Engineer: The target is VRR-NUC domain-containing protein, possibly just one domain of it, and the binder is a 120-residue nanobody. Residues are numbered sequentially along each chain as shown, not by an antibody scheme.
Target sequence: MTKSESDIQSLILIYVTSLPESFAFRMNTGVSNNDGRFTRYGIPGQPDIFMIYRGRFIGVEVKTKTGRQSEKQKQWQRNCERAGGIYILARSVDDVRDRLMSEGLL
Starting nanobody sequence: QVQLQESGGGLVQAGGSLRLSCAASGSTSRIKFMGWYRQAPGKEREFVAGIFWSGSIYYADSVKGRFTISRDNDTVYLQMNSLKPEDTAVYYCAAYLPSYRGGSDLIDYWGQGTQVTVSS

Predicted starting complex, target first:
């Protein structure tokens, strides 16, 4: 994740947590090493930010202006949307706000 | 651990200017972002402008070109020019300290707000 992408992600998180009765958090994927015991956490391709807002599950994947989804991210998106979730590919706070408005959540 | 004190609000005629200040005090070393939000009567609080300690700056579309955010140490300023009646709101300073990995990342600190009223 680039410095610019990290700033965009943090700003989006700040925005979504300011919404009334939202529940939002950042979640990472990876492998941890705890005294020689490897633990995998997260799901490959999962978005940077998860939220529940007004009964909807929403994943927000943050990219810079030129960033593109990986194949794992595209698959995660398809699984999410098939299950009835909302997936937002966001390059700004405005992208998130616009999508929430179009879904009737704002 | 962190307290935010806003100042600079007031009554101004349309087209005028105001400069808001927000001074952070207390355990400020972990602040990564400070910014301004506003709330008009009967509306939800909305983002106005923010500055990351990395130097990145972000504005809401409704204020781009009219408002300028800046930072001097632990004090953040919002210069508001070409004010419109639609800018009338209580303006809140906010500070963000990101949590450790795997935790909730929330705005942890808010000021009490300062009223900005723009008359025609």
How does the starting design sit?

Analyst: Mostly against a target helix. In the binder, Phe33 of CDR1 lies on the target's Leu11 and Ile14, framework Phe47 touches Leu11, and CDR2's Phe52 covers Asp7, Ser10 and Leu11. Ser54 and Ser56 hydrogen-bond to Asp7, while Tyr58 rests on Leu11. From CDR3, Tyr96 meets Ile14 and Asp105 forms a salt bridge with Arg26. One awkward spot is binder Asp61, close to the target's Asp94, which has the same charge. A structure prediction model produced all the poses and outcomes discussed here; nothing was measured, so real binding remains unknown.

Engineer: Round one is R101I, in CDR3. What does the arginine do, and does isoleucine suit the site?

Analyst: R101I ranks lower than the template. Arg101 has no steady contact with the target, and with Ile101 the model finds no placement it trusts. The contacts don't explain the loss. The template keeps Arg101.

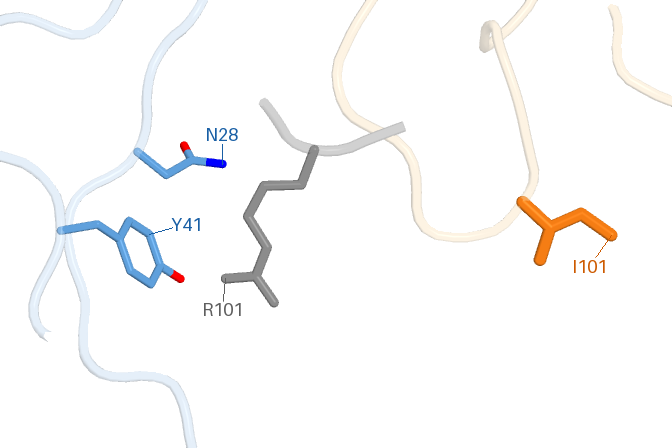
R101I laid onto the earlier design's pose, with the old side chain gray, the new one orange, and target residues Asn28 and Tyr41 blue. Throughout, dashed lines are the polar contacts of just the one model drawn; the text counts only contacts that most of the models share.

Engineer: Next is F33L, in CDR1. Can a smaller, non-aromatic side chain replace the phenylalanine on the helix?

Analyst: It ranks higher, and Leu33 joins the template. Leucine still covers the target's Leu11 and Ile14, as expected of a nonpolar side chain on a nonpolar patch. The pose shifts: Tyr37 now reaches Tyr15, Glu44 reaches Leu19 and Phe47 adds Val93. In exchange, Ser54 loses its hydrogen bond to Asp7 and Ser56 its packing there. The new framework contacts may account for the gain.

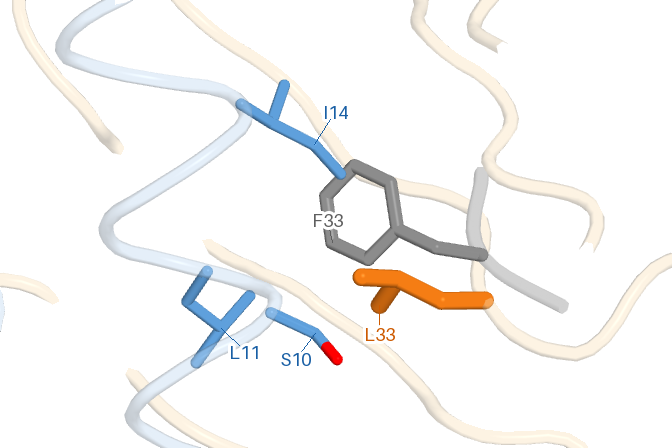
F33L beside target residues Ser10, Leu11 and Ile14.

Engineer: Then F52L, in CDR2. Phe52 covers Asp7, Ser10 and Leu11. Would leucine do the same job?

Analyst: The calculation strongly disfavors it. The model no longer arrives at a dependable pose, so no replacement contacts can be read. Leucine lacks the aromatic ring and is smaller, which may leave this stretch of helix poorly covered. Phe52 stays.

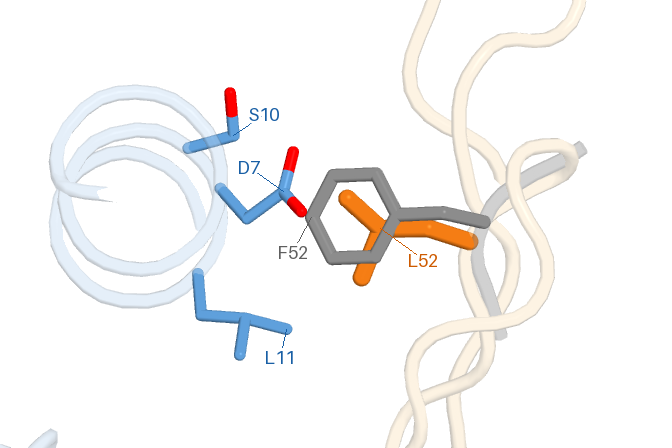
F52L beside target residues Asp7, Ser10 and Leu11.

Engineer: Round four is S54N, also in CDR2. In the current template, Ser54 only grazes Lys3. What does a larger polar side chain do?

Analyst: S54N is predicted to bind far worse, and Ser54 is retained. Asn54 leaves the model without a credible pose. So slight a contact with Lys3 can't explain so large a drop.

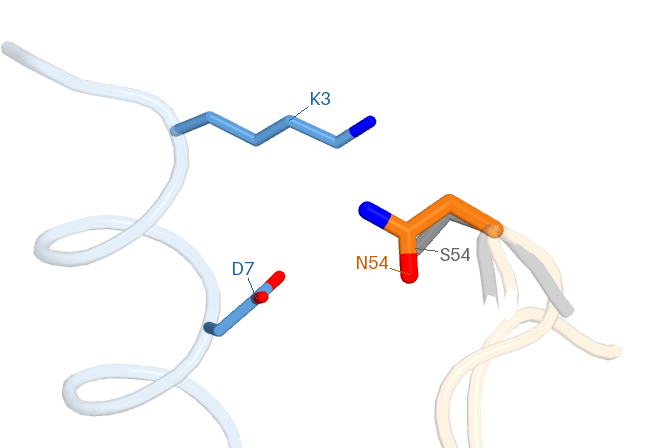
S54N laid onto the earlier design's pose, with target residues Lys3 and Asp7.

Engineer: What about going smaller at the same position, with S54G?

Analyst: Predicted binding is again greatly reduced, and no reliable placement emerges. Glycine removes the side chain altogether, yet the serine was contributing little visible contact. The reason stays open, and the template is unchanged.

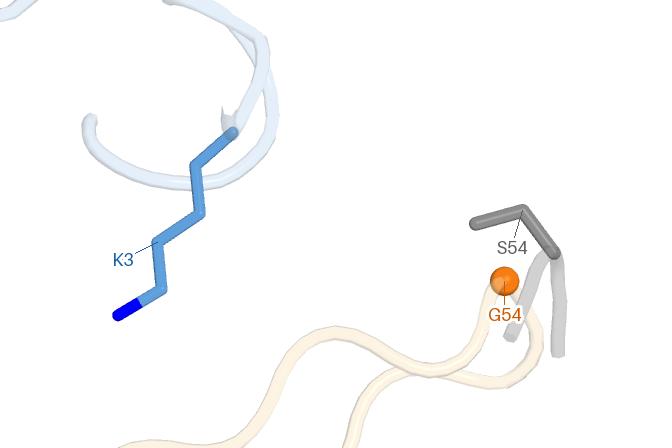
S54G beside target residue Lys3.

Engineer: And S54D? An acid there would be near the target's Lys3, but also near Asp7.

Analyst: It ranks far lower. Opposite charge could favor Lys3 and like charge could disfavor Asp7, but without a trustworthy pose neither effect can be confirmed. Ser54 remains.

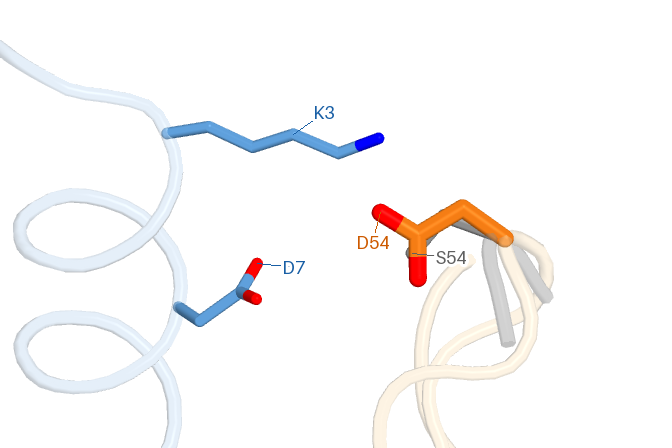
S54D laid onto the earlier design's pose, with target residues Lys3 and Asp7.

Engineer: Round seven moves to CDR3 with D108L. Asp108 has only a marginal contact with Thr17. What happens when the charge is replaced by a nonpolar side chain?

Analyst: The mutation is predicted to boost binding, so Leu108 is carried forward. It now packs against the target's Ile14, a nonpolar pairing that probably suits this surface better than an acid does. Elsewhere, Tyr58 gains a hydrogen bond to the backbone of Ser4, while Tyr96 gives up its contact with Ser10.

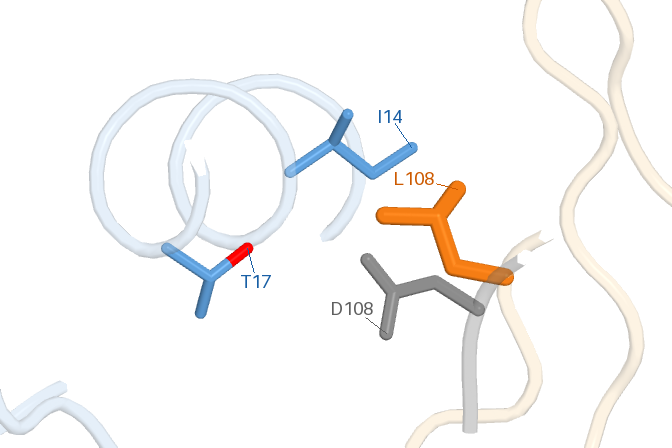
D108L beside target residues Ile14 and Thr17.

Engineer: Now three mutations together: L33I in CDR1, I57L in CDR2 and Y96D in CDR3. Tyr96 currently touches Ile14 and hydrogen-bonds to Arg26. How does the set fare?

Analyst: The set is predicted to bind far worse, and all three are dropped. Ile33 still meets Leu11 and Ile14, and Asp96 keeps Ile14 while exchanging the hydrogen bond for a salt bridge with Arg26. Leu57 loses Ile57's faint contacts with Met1 and Lys3. Glu44 also leaves Leu19, and Asp61 no longer packs against Asp94. These changes don't clearly explain such a large drop, and the round can't say which mutation causes it.

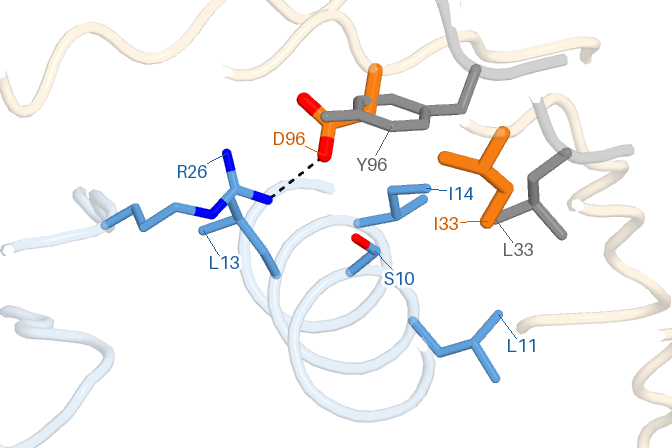
L33I and Y96D beside target residues Ser10, Leu11, Leu13, Ile14 and Arg26.

Engineer: Back to Phe52 with F52Y. This keeps the aromatic ring and adds a hydroxyl. Is that tolerated?

Analyst: No, it is heavily disfavored by the calculation, and the model again fails to settle on a pose. Since leucine also fails here, an aromatic ring alone doesn't seem to be enough; the added polar group may be unwelcome beside Leu11. Phe52 stays.

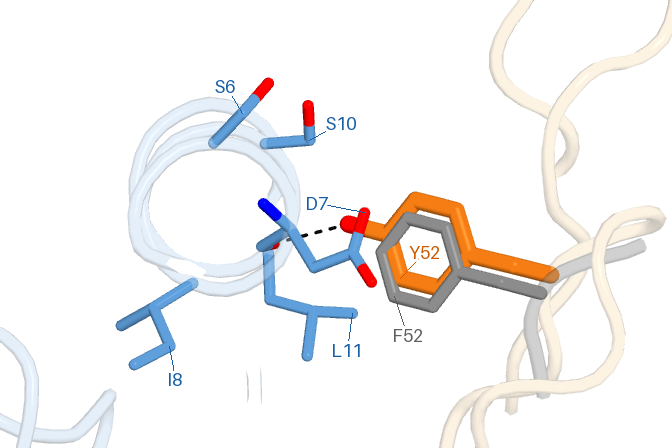
F52Y beside target residues Ser6, Asp7, Ile8, Ser10 and Leu11.

Engineer: Round ten combines L33Y in CDR1, Y58F in CDR2 and Y96D in CDR3. Tyr58 now touches Lys3, Asp7 and Leu11, with hydrogen bonds to Asp7 and the Ser4 backbone. What becomes of those?

Analyst: The combination ranks higher, and Tyr33, Phe58 and Asp96 all enter the template. Phe58 gives up both hydrogen bonds but keeps its packing and adds Ile8. Tyr33 holds Leu11 and Ile14. Asp96 stays on Ile14 without the bond to Arg26, and Leu106 gains Ile14. On the debit side, Tyr37 leaves Tyr15, Glu44 leaves Leu19 and Trp110 leaves Ile14. Wider nonpolar packing may help, but no single mutation can take the credit here.

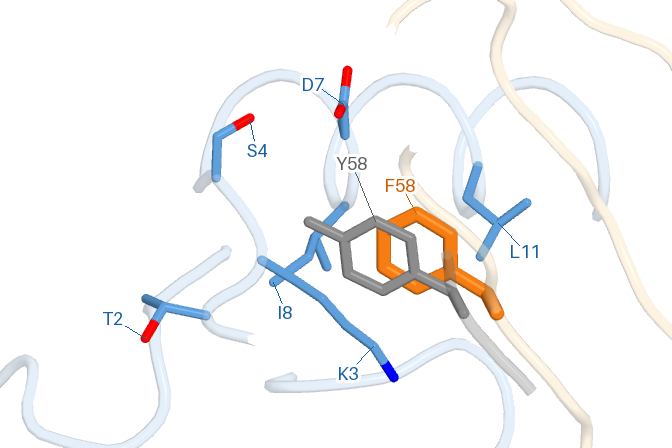
Y58F beside target residues Thr2, Lys3, Ser4, Asp7, Ile8 and Leu11.

Engineer: Next come Y33L, S56G and F58Y together. Two of them return to earlier residues, and the third removes the Ser56 side chain that hydrogen-bonds to Asp7. What is the result?

Analyst: Predicted binding is greatly reduced, so the template stands. Leu33 keeps Ile14 but loses Leu11, and Gly56 has only slight contact with Met1 and Asp7. Tyr58 recovers its hydrogen bonds to Asp7 and the Ser4 backbone, but no longer reaches Ile8. Lys32 gains a hydrogen bond to Ser10 while sitting near like-charged Arg26, and Tyr37 returns to Tyr15. Losing the serine's hydrogen bond may hurt, though the three effects can't be separated.

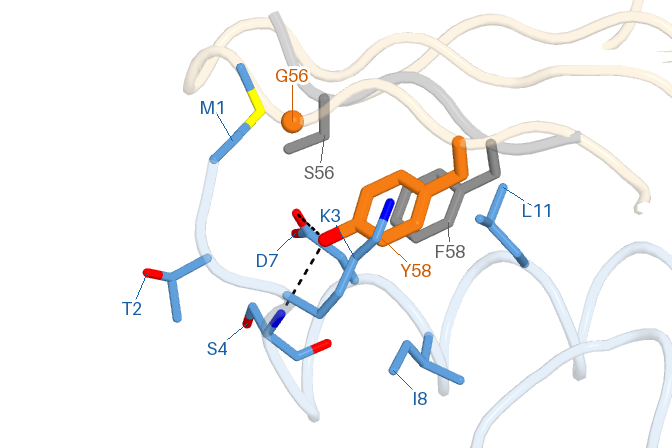
F58Y and S56G beside target residues Met1, Thr2, Lys3, Ser4, Asp7, Ile8 and Leu11.

Engineer: Another trio: S54D and F58Y in CDR2, with S104F in CDR3. Ser104 hydrogen-bonds to the backbone of Arg26. Where does phenylalanine go?

Analyst: The trio ranks far lower and is not kept. Phe104 trades that bond for packing on Phe25 and Met27. Asp54 lies near like-charged Asp7, a likely source of strain. Tyr58 bonds to Asp7 but retains packing only on Lys3. As the pose shifts, Lys32 picks up hydrogen bonds to Ser6 and Ser10, while Glu44 loses Pro20, Leu106 and its salt bridge with Arg54. Blame can't be divided from this round alone.

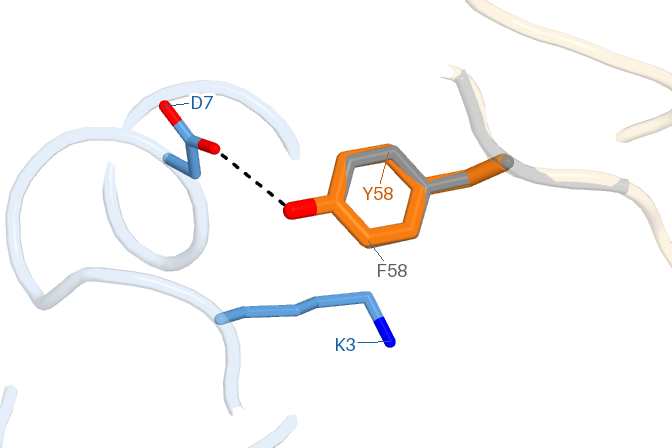
F58Y in its new pose with the old binder laid on, beside target residues Lys3 and Asp7.

Engineer: Then F58Y on its own. Does the regained hydrogen bond pay for the change?

Analyst: Not in the prediction: F58Y alone is expected to bind far worse. Tyr58 regains Asp7 as a hydrogen-bond partner but loses Ile8 and Leu11. The pose shift brings the same Lys32 gains and Glu44 losses as the previous round. A fully nonpolar ring probably suits this spot better, and Phe58 stays.

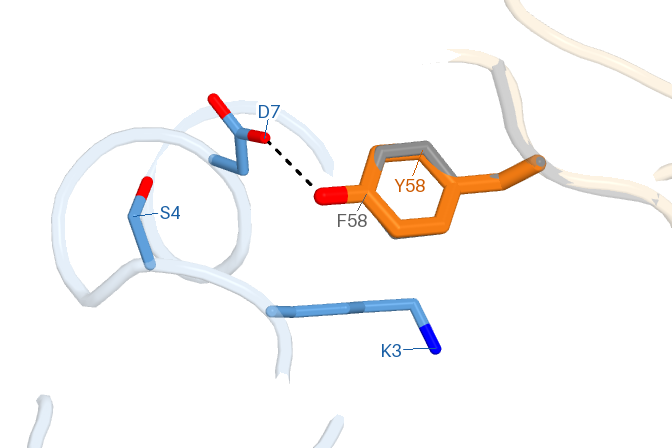
F58Y in its new pose with the old binder laid on, beside target residues Lys3, Ser4 and Asp7.

Engineer: And S104F by itself?

Analyst: This mutation is predicted to diminish binding greatly. Phe104 packs on Phe25 but loses the serine's hydrogen bond to the Arg26 backbone. The binder shifts, and Glu44 again gives up Pro20, Arg54 and Leu106. There are gains: Arg45 meets Ser18, Asp96 forms a salt bridge with Arg26, and Gly103 makes a backbone-to-backbone hydrogen bond with Asn28. They don't appear to compensate; the bulk of phenylalanine may force the shift. Ser104 is retained.

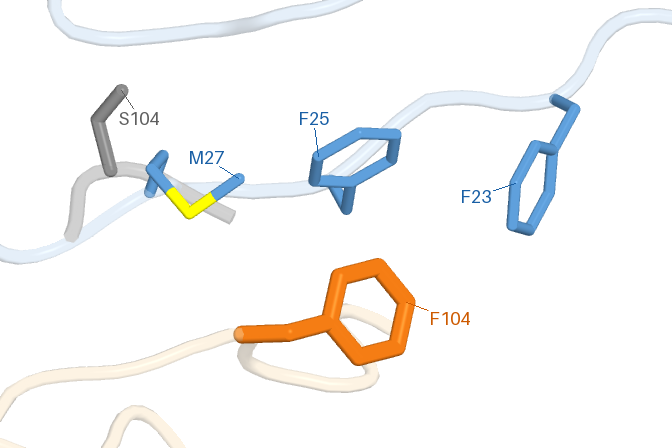
S104F in its new pose with the old binder laid on, beside target residues Phe23, Phe25 and Met27.

Engineer: Round fifteen isolates Y33L. Leucine served at this position in an earlier template. Does it still?

Analyst: Here it ranks far lower, so Tyr33 stays. Oddly, the contacts look fuller: Leu33 keeps Leu11 and Ile14 and adds Ser10, Tyr37 regains Tyr15 and Trp110 regains Ile14. Nothing in that list explains the drop. The value of leucine evidently depends on the surrounding residues.

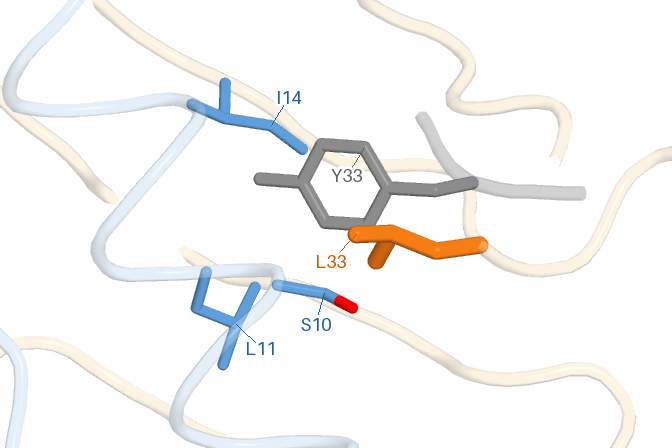
Y33L beside target residues Ser10, Leu11 and Ile14.

Engineer: Now Y33P in CDR1, I57V in CDR2 and L106I in CDR3. Leu106 packs on Leu13, Ile14 and Thr17. Can isoleucine hold that?

Analyst: Only in part, and the set is strongly disfavored by the calculation. Ile106 keeps Leu13 but swaps Ile14 and Thr17 for Ala24 and Phe25. Pro33 has no steady contact, and Val57 loses Ile57's light touch on Lys3. In the shifted pose, Met34 gains Ser10 and Tyr37 gains Leu11 and Tyr15, but Glu44 loses Arg54, Phe52 loses Ser10 and Ser56 loses Asp7. Missing Tyr33 contacts are a plausible factor, not a proven one. The template is unchanged.

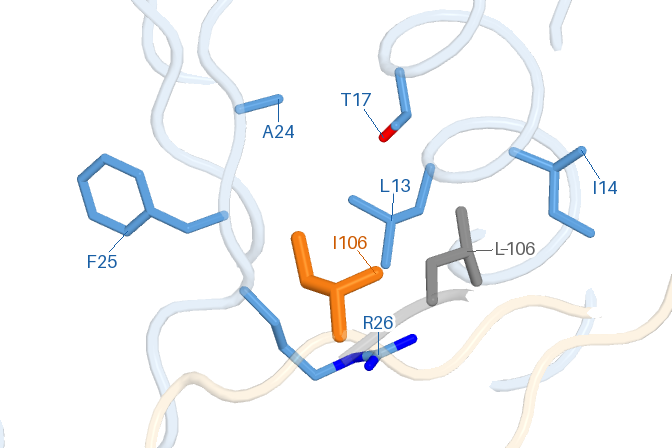
L106I beside target residues Leu13, Ile14, Thr17, Ala24, Phe25 and Arg26.

Engineer: Next, F52L and G55H in CDR2 with D96Y in CDR3. Does leucine at 52 behave differently in this template?

Analyst: The group is predicted to bind far worse, and none of it is kept. This time a pose can be read: Leu52 holds Asp7 and Ser10 but loses Leu11, perhaps because it is smaller. His55, like Gly55, has no steady contact. Tyr96 adds Thr17 to Ile14, and Ser104 makes a backbone-to-backbone hydrogen bond with Arg26. Meanwhile, Tyr33 leaves Leu11, and Glu44 loses Pro20 and Arg54. The shares remain unresolved.

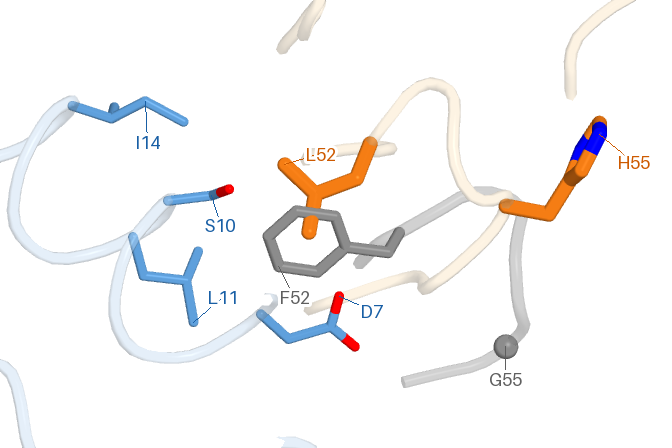
F52L and G55H beside target residues Asp7, Ser10, Leu11 and Ile14.

Engineer: Finally, S56F in CDR2. Does a large aromatic find a better place than the serine bonded to Asp7?

Analyst: It finds a different place, but ranks lower. Phe56 packs on Tyr15, Val93, Asp94 and Arg97 in a changed pose, without the hydrogen bond to Asp7. Its size may be incompatible with the original arrangement. Ser56 stays.

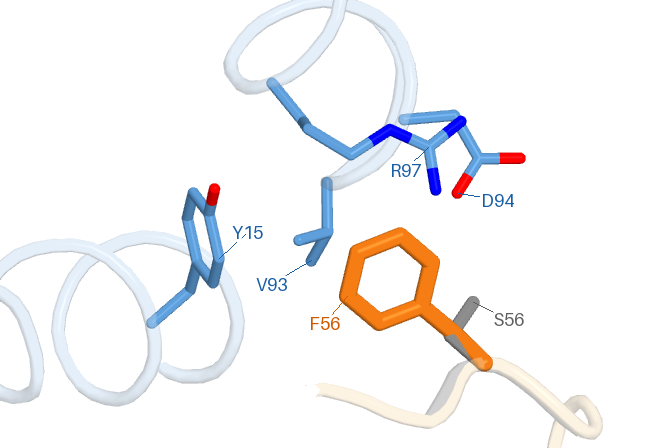
S56F in its new pose with the old binder laid on, beside target residues Tyr15, Val93, Asp94 and Arg97.

Engineer: Which design is best overall, then?

Analyst: The round-ten design, which carries F33Y, Y58F, Y96D and D108L relative to the start. It ranks far higher than the starting design, though confidence in its modelled interface is only moderate.
Best design sequence: QVQLQESGGGLVQAGGSLRLSCAASGSTSRIKYMGWYRQAPGKEREFVAGIFWSGSIFYADSVKGRFTISRDNDTVYLQMNSLKPEDTAVYYCAADLPSYRGGSDLILYWGQGTQVTVSS

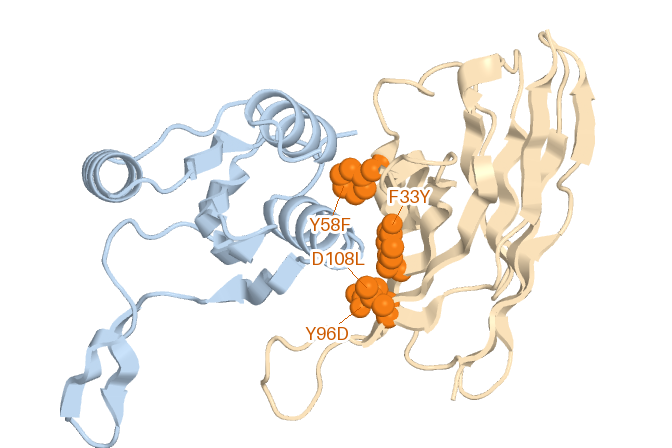
The whole final complex, with the target pale blue, the binder pale orange, and side chains that differ from the start shown as orange spheres.

Engineer: What does this target want from a binder?

Analyst: The predictions favor a nonpolar face on the helix around Leu11 and Ile14, framed by a few polar contacts. Position 52 wants phenylalanine: leucine and tyrosine each fail alone. Position 58 favors phenylalanine over tyrosine in the final template, despite the lost hydrogen bonds. Position 33 depends on context: leucine improves on phenylalanine early, but tyrosine is preferred later. Leu108 suits Ile14 better than aspartate does. Leu106 also covers this patch, though its replacement was tried only within a group.

Keep serine at 56, where it bonds to Asp7, and at 104, where it bonds to the Arg26 backbone; phenylalanine lowers the ranking at both. Keep serine at 54 too, though its contacts don't say why. Glu44's salt bridge with Arg54 is worth preserving, since it disappears in several disfavored poses. Asp96 is less certain: it arrives in a favored group but also appears in a disfavored one. Above all, avoid trading the nonpolar fit for one extra hydrogen bond, or adding bulk that shifts the pose.